# An antibody Fv against a DUF192 domain-containing protein

The starting design was an antibody Fv modelled against a DUF192 domain-containing protein from Candidatus Atribacteria bacterium RBG_16_35_8. Every structure and binding effect described here was computed rather than measured.

Target: MNLIEKTSKELIAAEVIEANTFFDKLFGLITRRRLRDREGFLIENCNGIHTFWMRYSIDVVFLDKKNQVLAIYYGIKPFRATPFIKNAFFVLEFNSGTIEKTSLMPGDLISFES

Starting design: VH: QVQLQESGPGLVKPSETLSLTCTVSGFSLSNIVIHWVRQAPGKGLEWLGVILGSGQTYYNTPFTSRLTISVDTSKNQFSLKLSSVTAADTAVYYCARFEDRVLDHWGQGTLVTVSS VL: EIVLTQSPDFQSVTPKEKVTITCRASQSVGTSLHWYQQKPDQSPKLLIKHASTLHSGIPSRFSGSGSGTDFTLTINSLEAEDAATYYCQQNRHSRITFGQGTKLEIK

Predicted structure:
Amino acid sequence: MNLIEKTSKELIAAEVIEANTFFDKLFGLITRRRLRDREGFLIENCNGIHTFWMRYSIDVVFLDKKNQVLAIYYGIKPFRATPFIKNAFFVLEFNSGTIEKTSLMPGDLISFES
Amino acid sequence: QVQLQESGPGLVKPSETLSLTCTVSGFSLSNIVIHWVRQAPGKGLEWLGVILGSGQTYYNTPFTSRLTISVDTSKNQFSLKLSSVTAADTAVYYCARFEDRVLDHWGQGTLVTVSS
Amino acid sequence: EIVLTQSPDFQSVTPKEKVTITCRASQSVGTSLHWYQQKPDQSPKLLIKHASTLHSGIPSRFSGSGSGTDFTLTINSLEAEDAATYYCQQNRHSRITFGQGTKLEIK
């Protein structure tokens, strides 16, 4: 499924991979293969992330339940953590630089489209 | 109809804290996104930061140590505080609504002068 | 930081002429480039969004074009009320920057 900014129809990611297990949610990308270009990793019921034991930097986008962008973190290095983001319900993770190439802003609305 | 109105002290002494309020009416505040922009006399527009109705904020890099933006949704008010002001902070200060990735409604602006 | 450079800084123009204002971005902004009009002693007003989309209530003599790094605002038949300063604006990397402005005066 595609990740789209709702107003402009800007494509943010061409594929979204969901965290389906407790371990996926707990470990995020640590135990998975590196994302391909234009892939995003979705974690539900999450308002903060860490990058402990990761081997590369990531971009992170926090969404509320209505898919409004609450916070964007660019290029979080390994062995870091974000603060807990008030009202965040979804977290999207990307290879570092992915979100920098978009016009995504705090307050934008996101849609997941097939 | 969307209306935004800035208010503030007009005059602030150097090294003190500038405090401004933006009062918003004419739409629901649950999804509101407000930006603050200033304009020194005879100069261009300078972005200060953004606040969401949730209270989440982003500040322009030069201002991260001095700027605090907050919201009181019960009063339909957004507030800006800028600490340790100098003459370089003299400007007209605007609040503006962010909708569809643009600043589509602006307040009238309020002039703040930093002077002894 | 993305720097927006407008050209010209100032132009004195005759009514009914076509006016072209340019905005160049230091990096690609895609189509996330917007234009604002500011008349003396007034707040800015949105004219063009997303490079080329006319905002509601704006006269059709205004148009925008461009993508990437080079953008143009055009006023096809200038009217006296168009005397103002015009700003381009971008919103990449969770940040907004504005061009330095272009002032139009009517002869």

Binder residues carry H: (heavy) or L: (light) and are numbered sequentially along each chain; target residues have no prefix. CDR-H2 lay against L70, I72 and I85, while H:R101 in CDR-H3 formed salt bridges with E5, E10 and D108. CDR-L3 followed the stretch from E100 to P106 and reached Y74. Each mutant was compared with the parent sequence, the best design up to that point.

## CDR-H2 and CDR-L3

With H:Y58->F and L:S94->R, the complex was predicted to be less stable. Phenylalanine packed against I72, Y74 and P106 but lacked the hydroxyl that had bonded to the I72 backbone. Arginine gained a salt bridge with E100 but kept only serine's side-chain hydrogen bond to Y74, losing the backbone one. Neither mutation could be blamed alone.

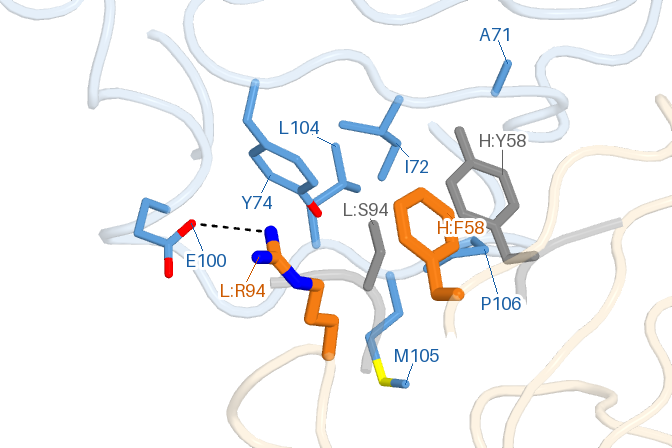
H:Y58->F and L:S94->R near I72, Y74, E100 and P106, with old side chains gray, new ones orange and target residues blue. In every panel, a dashed line is a polar contact in that particular model; the description keeps to bonds found in a majority of the models.

Relative to the parent sequence, L:N91->R was predicted to bind about the same. Arginine stayed against M105 and added a salt bridge with D108. Losses elsewhere, including the contact of H:F98 with M105, may have cancelled the gain.

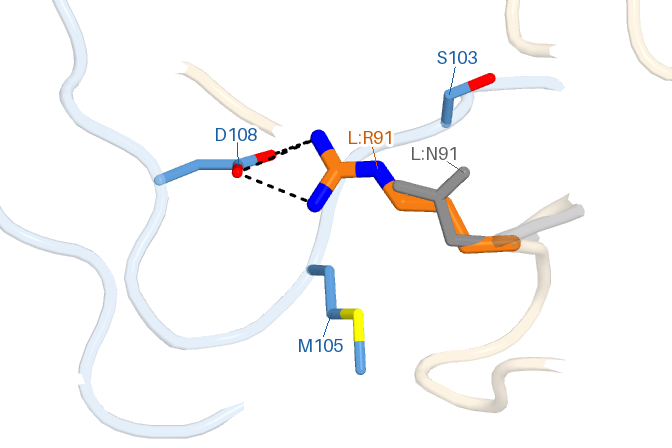
L:N91->R beside S103, M105 and D108.

The H:Q56->N variant showed stronger predicted binding and became the parent sequence. Glutamine had rested against I85. Asparagine, one methylene shorter, lay against L70 and hydrogen-bonded to N87 and the K86 backbone. The shorter amide apparently suited this target loop, although H:Y58 lost its bond to I72.

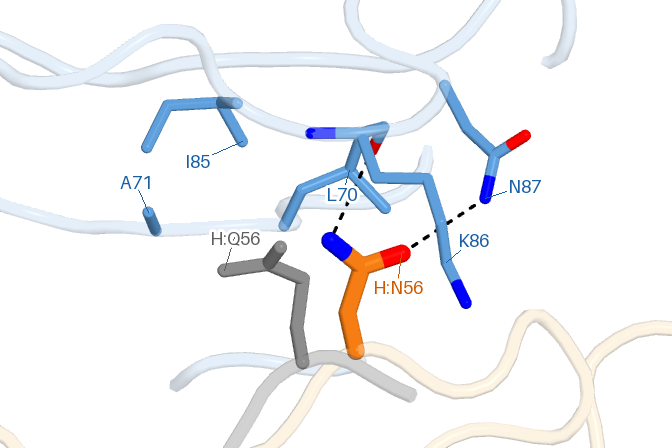
H:Q56->N among L70, I85, K86 and N87.

L:R92->G was expected to leave binding essentially as it was. Arginine had bonded to S103 and the K101 backbone and leaned on T102, whereas glycine only grazed T102 and S103. The long side chain therefore seemed to contribute little overall.

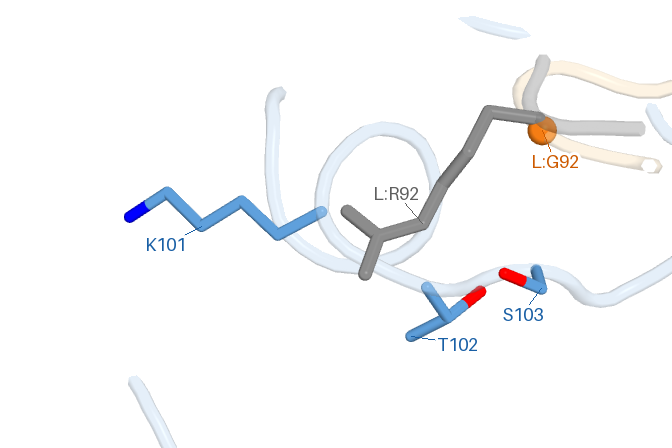
L:R92->G beside K101, T102 and S103.

One would have expected the H:N56->Y variant to bind far more weakly than the parent sequence. Tyrosine contacted L70, A71 and P106 and bonded to the I72 backbone, but gave up the bonds to K86 and N87. H:Y58 also lost contact with P106, suggesting that the bulky ring disturbed its neighbours.

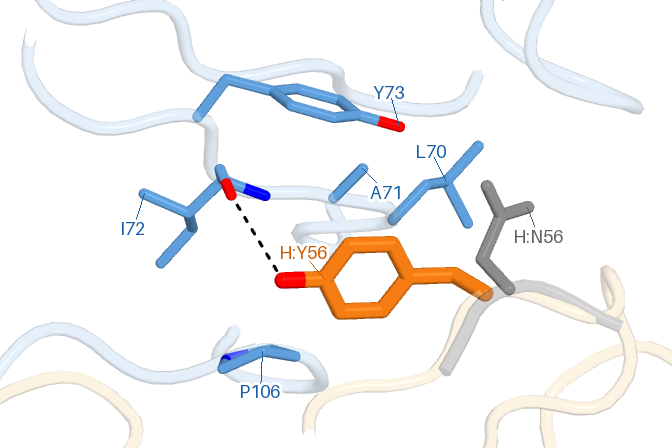
H:N56->Y near L70, A71, I72 and P106, with the old binder laid onto the new pose.

The H:S54->T mutant was computed to bind about as avidly as the parent sequence. The residue's backbone hydrogen bond moved from K86 to N87, against which threonine also packed, apparently an even trade.

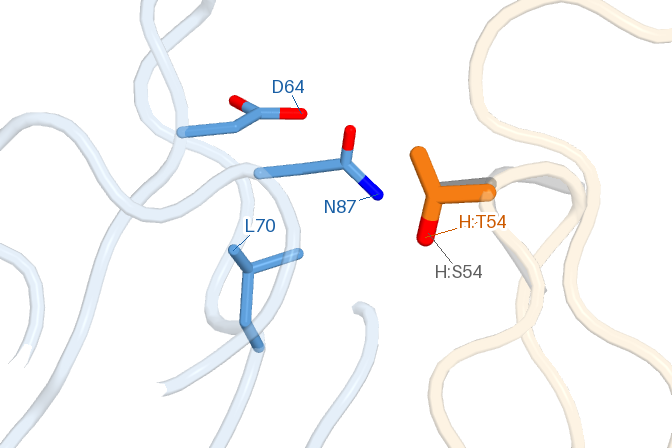
H:S54->T near D64, L70 and N87.

## CDR-H1 and the Y74 contact

With H:N31->G, the modelled complex was about as stable as before. The hydrogen bond to Q68 came from the binder's backbone and survived, which probably explained why the side chain was dispensable.

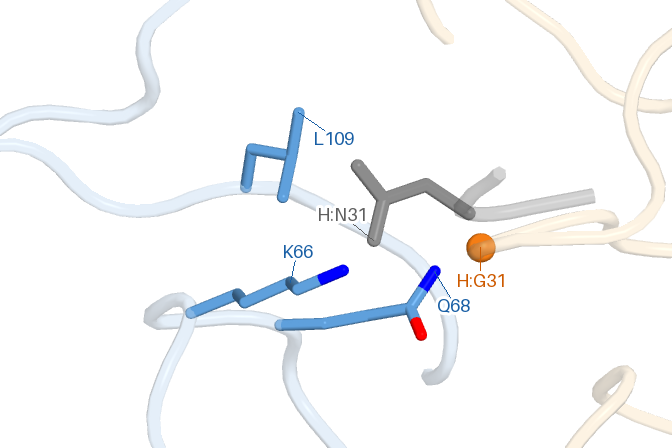
H:N31->G near K66, Q68 and L109.

Relative to the parent sequence, L:S94->D was predicted to bind worse. Aspartate kept the backbone bond to Y74 and sat against Y74 and P106, but the side-chain hydrogen bond disappeared. A carboxylate cannot donate a hydrogen bond as a hydroxyl can, and its charge may have been costly beside these rings.

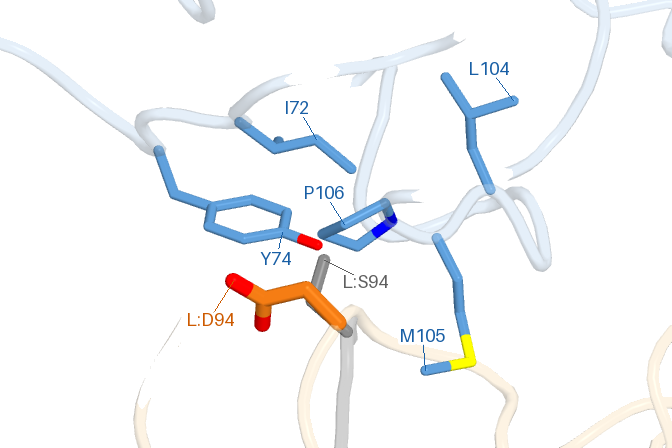
L:S94->D near I72, Y74 and P106.

The H:V33->F variant showed much weaker predicted binding. Valine had fitted against G107, and the mutant could not be placed reliably on the target. A close approach to glycine plausibly left no room for a phenyl ring.

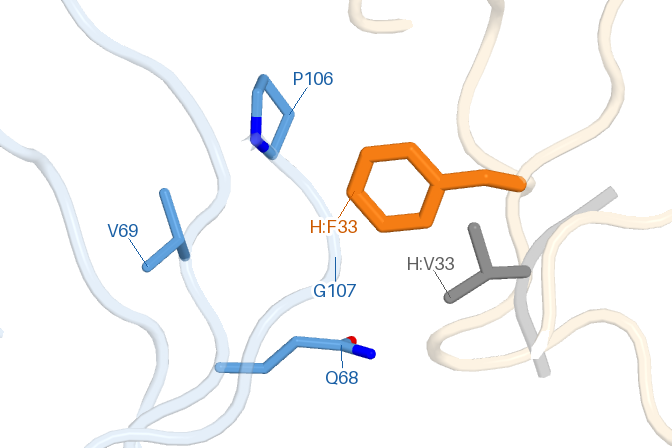
H:V33->F near Q68, V69, P106 and G107.

## The acidic patch and the surrounding loops

H:R101->T with L:S94->V was expected to weaken binding. Threonine merely brushed D108, giving up arginine's salt bridges and its hydrogen bonds to S8 and S103. Valine touched P106 but made no bond to Y74. Either loss of polar contacts could have been responsible.

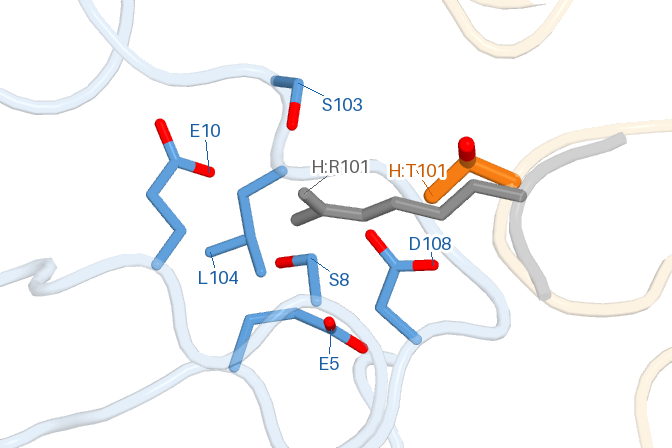
H:R101->T among E5, S8, E10, S103 and D108.

One would have expected the variant carrying H:Y58->K and L:R92->M to bind far more weakly. Tyrosine had lain against P106 and arginine along K101 to S103, but no dependable arrangement emerged for the mutant. Since glycine had been tolerated at L:92, suspicion fell on the lysine, though it was not tested alone.

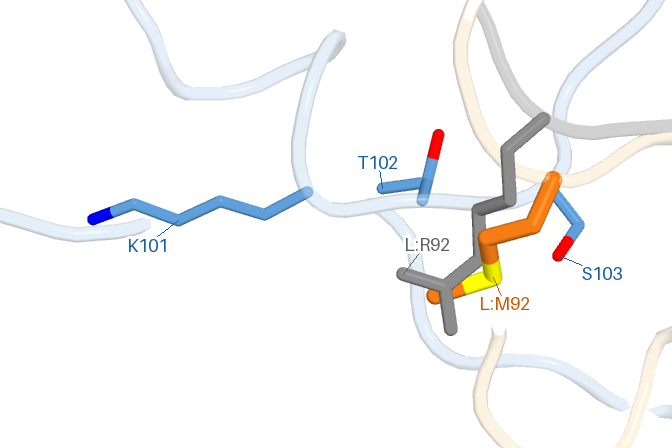
L:R92->M beside K101, T102 and S103, with the variant laid onto the earlier design's pose.

The H:S30->Q mutant was computed to bind much as the parent sequence did. Both side chains only skimmed K66, so extra length in this part of CDR-H1 apparently offered nothing.

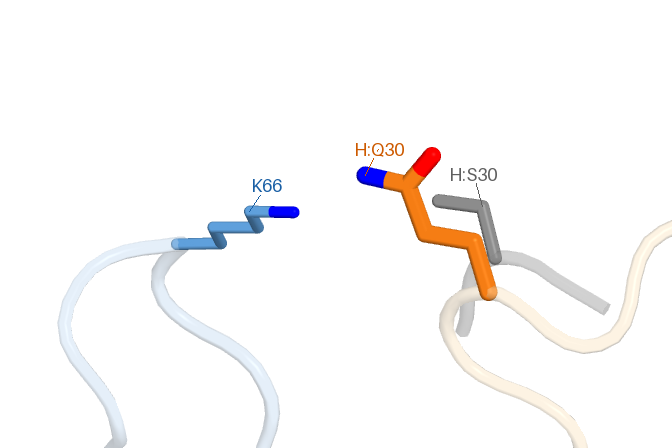
H:S30->Q beside K66.

With H:R101->Q and L:R92->Q, the complex was predicted to be less stable. H:Q101 hydrogen-bonded to S103 and D108 but, being neutral, formed no salt bridges. L:Q92 retained only the contact with T102. Given the earlier tolerance at L:92, the lost charge at H:101 was the likelier cause.

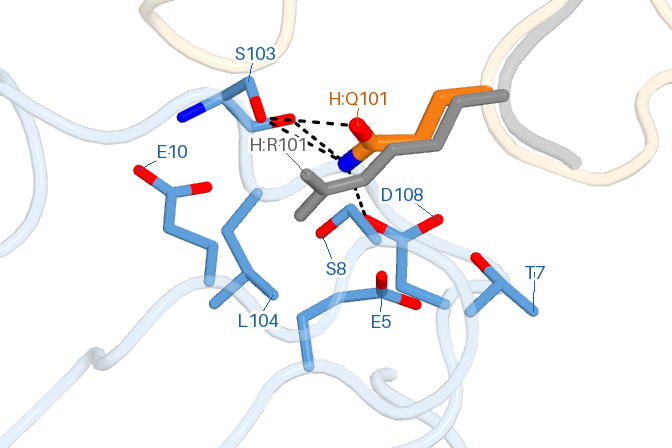
H:R101->Q among E5, E10, S103 and D108.

Relative to the parent sequence, H:I32->H with L:H93->D was predicted to bind far worse. Isoleucine had scarcely reached Q68, while L:H93 had rested on E100 and bonded to its backbone. The mutant gave no trustworthy pose. Repulsion between aspartate and E100 was plausible, as was a disturbance of CDR-H1.

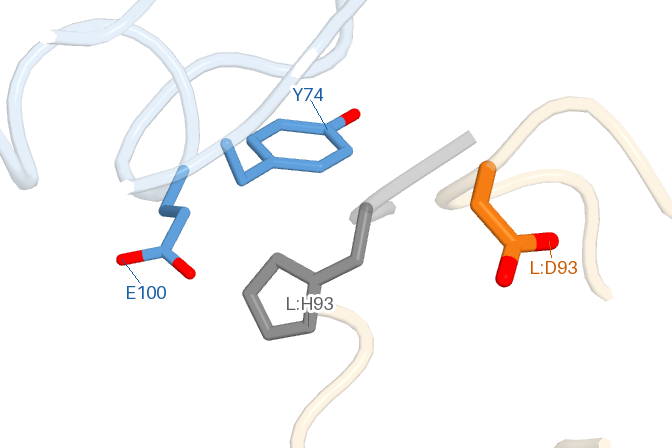
L:H93->D near Y74 and E100.

## CDR-H3 and CDR-L3 around M105

The H:F98->I variant showed predicted binding on par with the parent sequence. Phenylalanine had only glancing contact with M105 and D108 in that design, and isoleucine made no lasting contact, so there was probably little to lose.

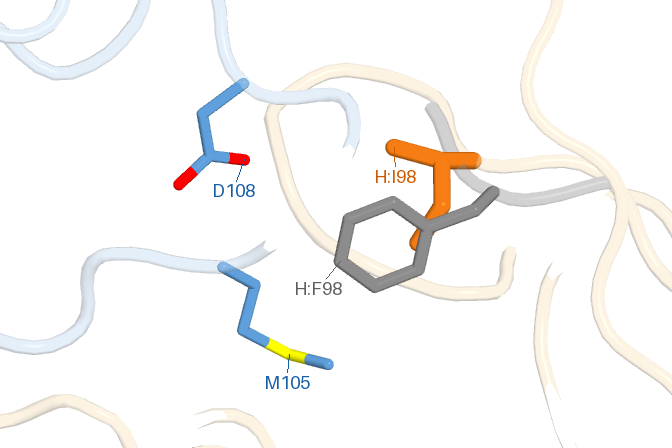
H:F98->I near M105 and D108.

H:D100->E with L:R95->T was expected to improve binding, and both mutations entered the parent sequence. Glutamate lay against T7 as aspartate had, and threonine, like arginine, hardly reached M105. Some contacts elsewhere were lost, including the bond from L:H93 to E100. The contacts did not explain the gain, and neither mutation could be credited separately.

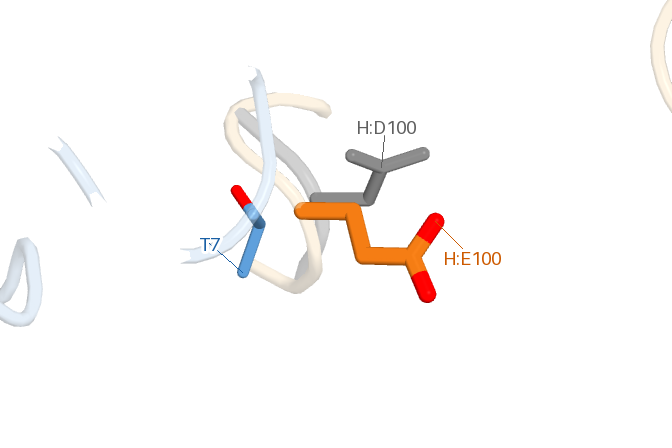
H:D100->E beside T7.

One would have expected the variant with L:N91->R and L:H93->G to bind far more weakly than this parent sequence. Arginine kept the M105 contact and added bonds to D108 and the S103 backbone. Glycine lost histidine's contact with E100, and L:S94 lost its backbone bond to Y74. Because L:N91->R alone had been neutral in an earlier parent, removing the histidine was the more likely cause.

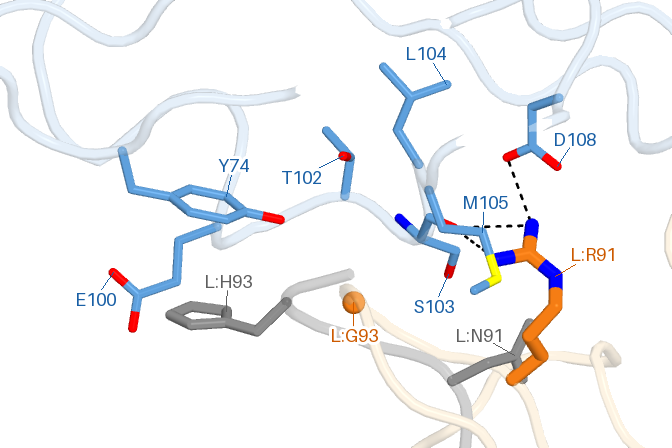
L:N91->R and L:H93->G near Y74, E100, S103, M105 and D108.

## The whole interface

The best design carried H:Q56->N, H:D100->E and L:R95->T. It was predicted to bind far better than the starting design, with moderate confidence in the modelled interface.

Final design: VH: QVQLQESGPGLVKPSETLSLTCTVSGFSLSNIVIHWVRQAPGKGLEWLGVILGSGNTYYNTPFTSRLTISVDTSKNQFSLKLSSVTAADTAVYYCARFEERVLDHWGQGTLVTVSS VL: EIVLTQSPDFQSVTPKEKVTITCRASQSVGTSLHWYQQKPDQSPKLLIKHASTLHSGIPSRFSGSGSGTDFTLTINSLEAEDAATYYCQQNRHSTITFGQGTKLEIK

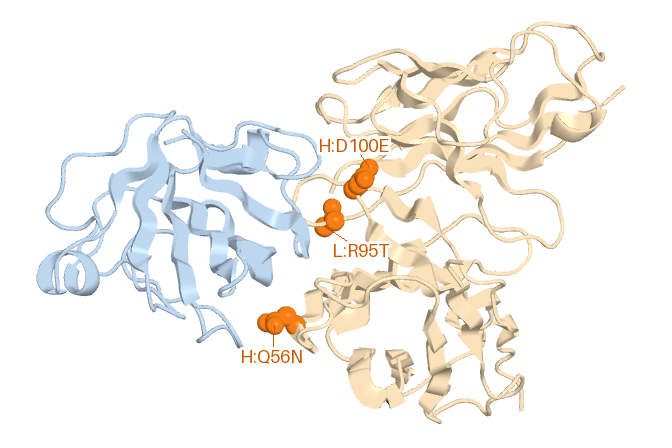
The final complex, with the target pale blue, the binder pale orange and the side chains that differ from the start as orange spheres.

On the heavy chain, the predictions favored a short amide at H:56 beside L70, K86 and N87, and a compact hydrophobic residue at H:33 against G107. On the light chain, they favored serine at L:94, bonding to Y74 through both backbone and hydroxyl. Less directly, paired mutations supported arginine at H:101 for the acidic patch of E5, E10 and D108, histidine at L:93 against E100, tyrosine at H:58, and H:E100 together with L:T95.

The single mutations tried at H:30, H:31, H:54, H:98, L:91 and L:92 made little predicted difference, even when one added a salt bridge. The predictions argued against aromatic bulk at H:33 or H:56, against aspartate at L:94, and probably against removing the charge at H:101 or the histidine ring at L:93.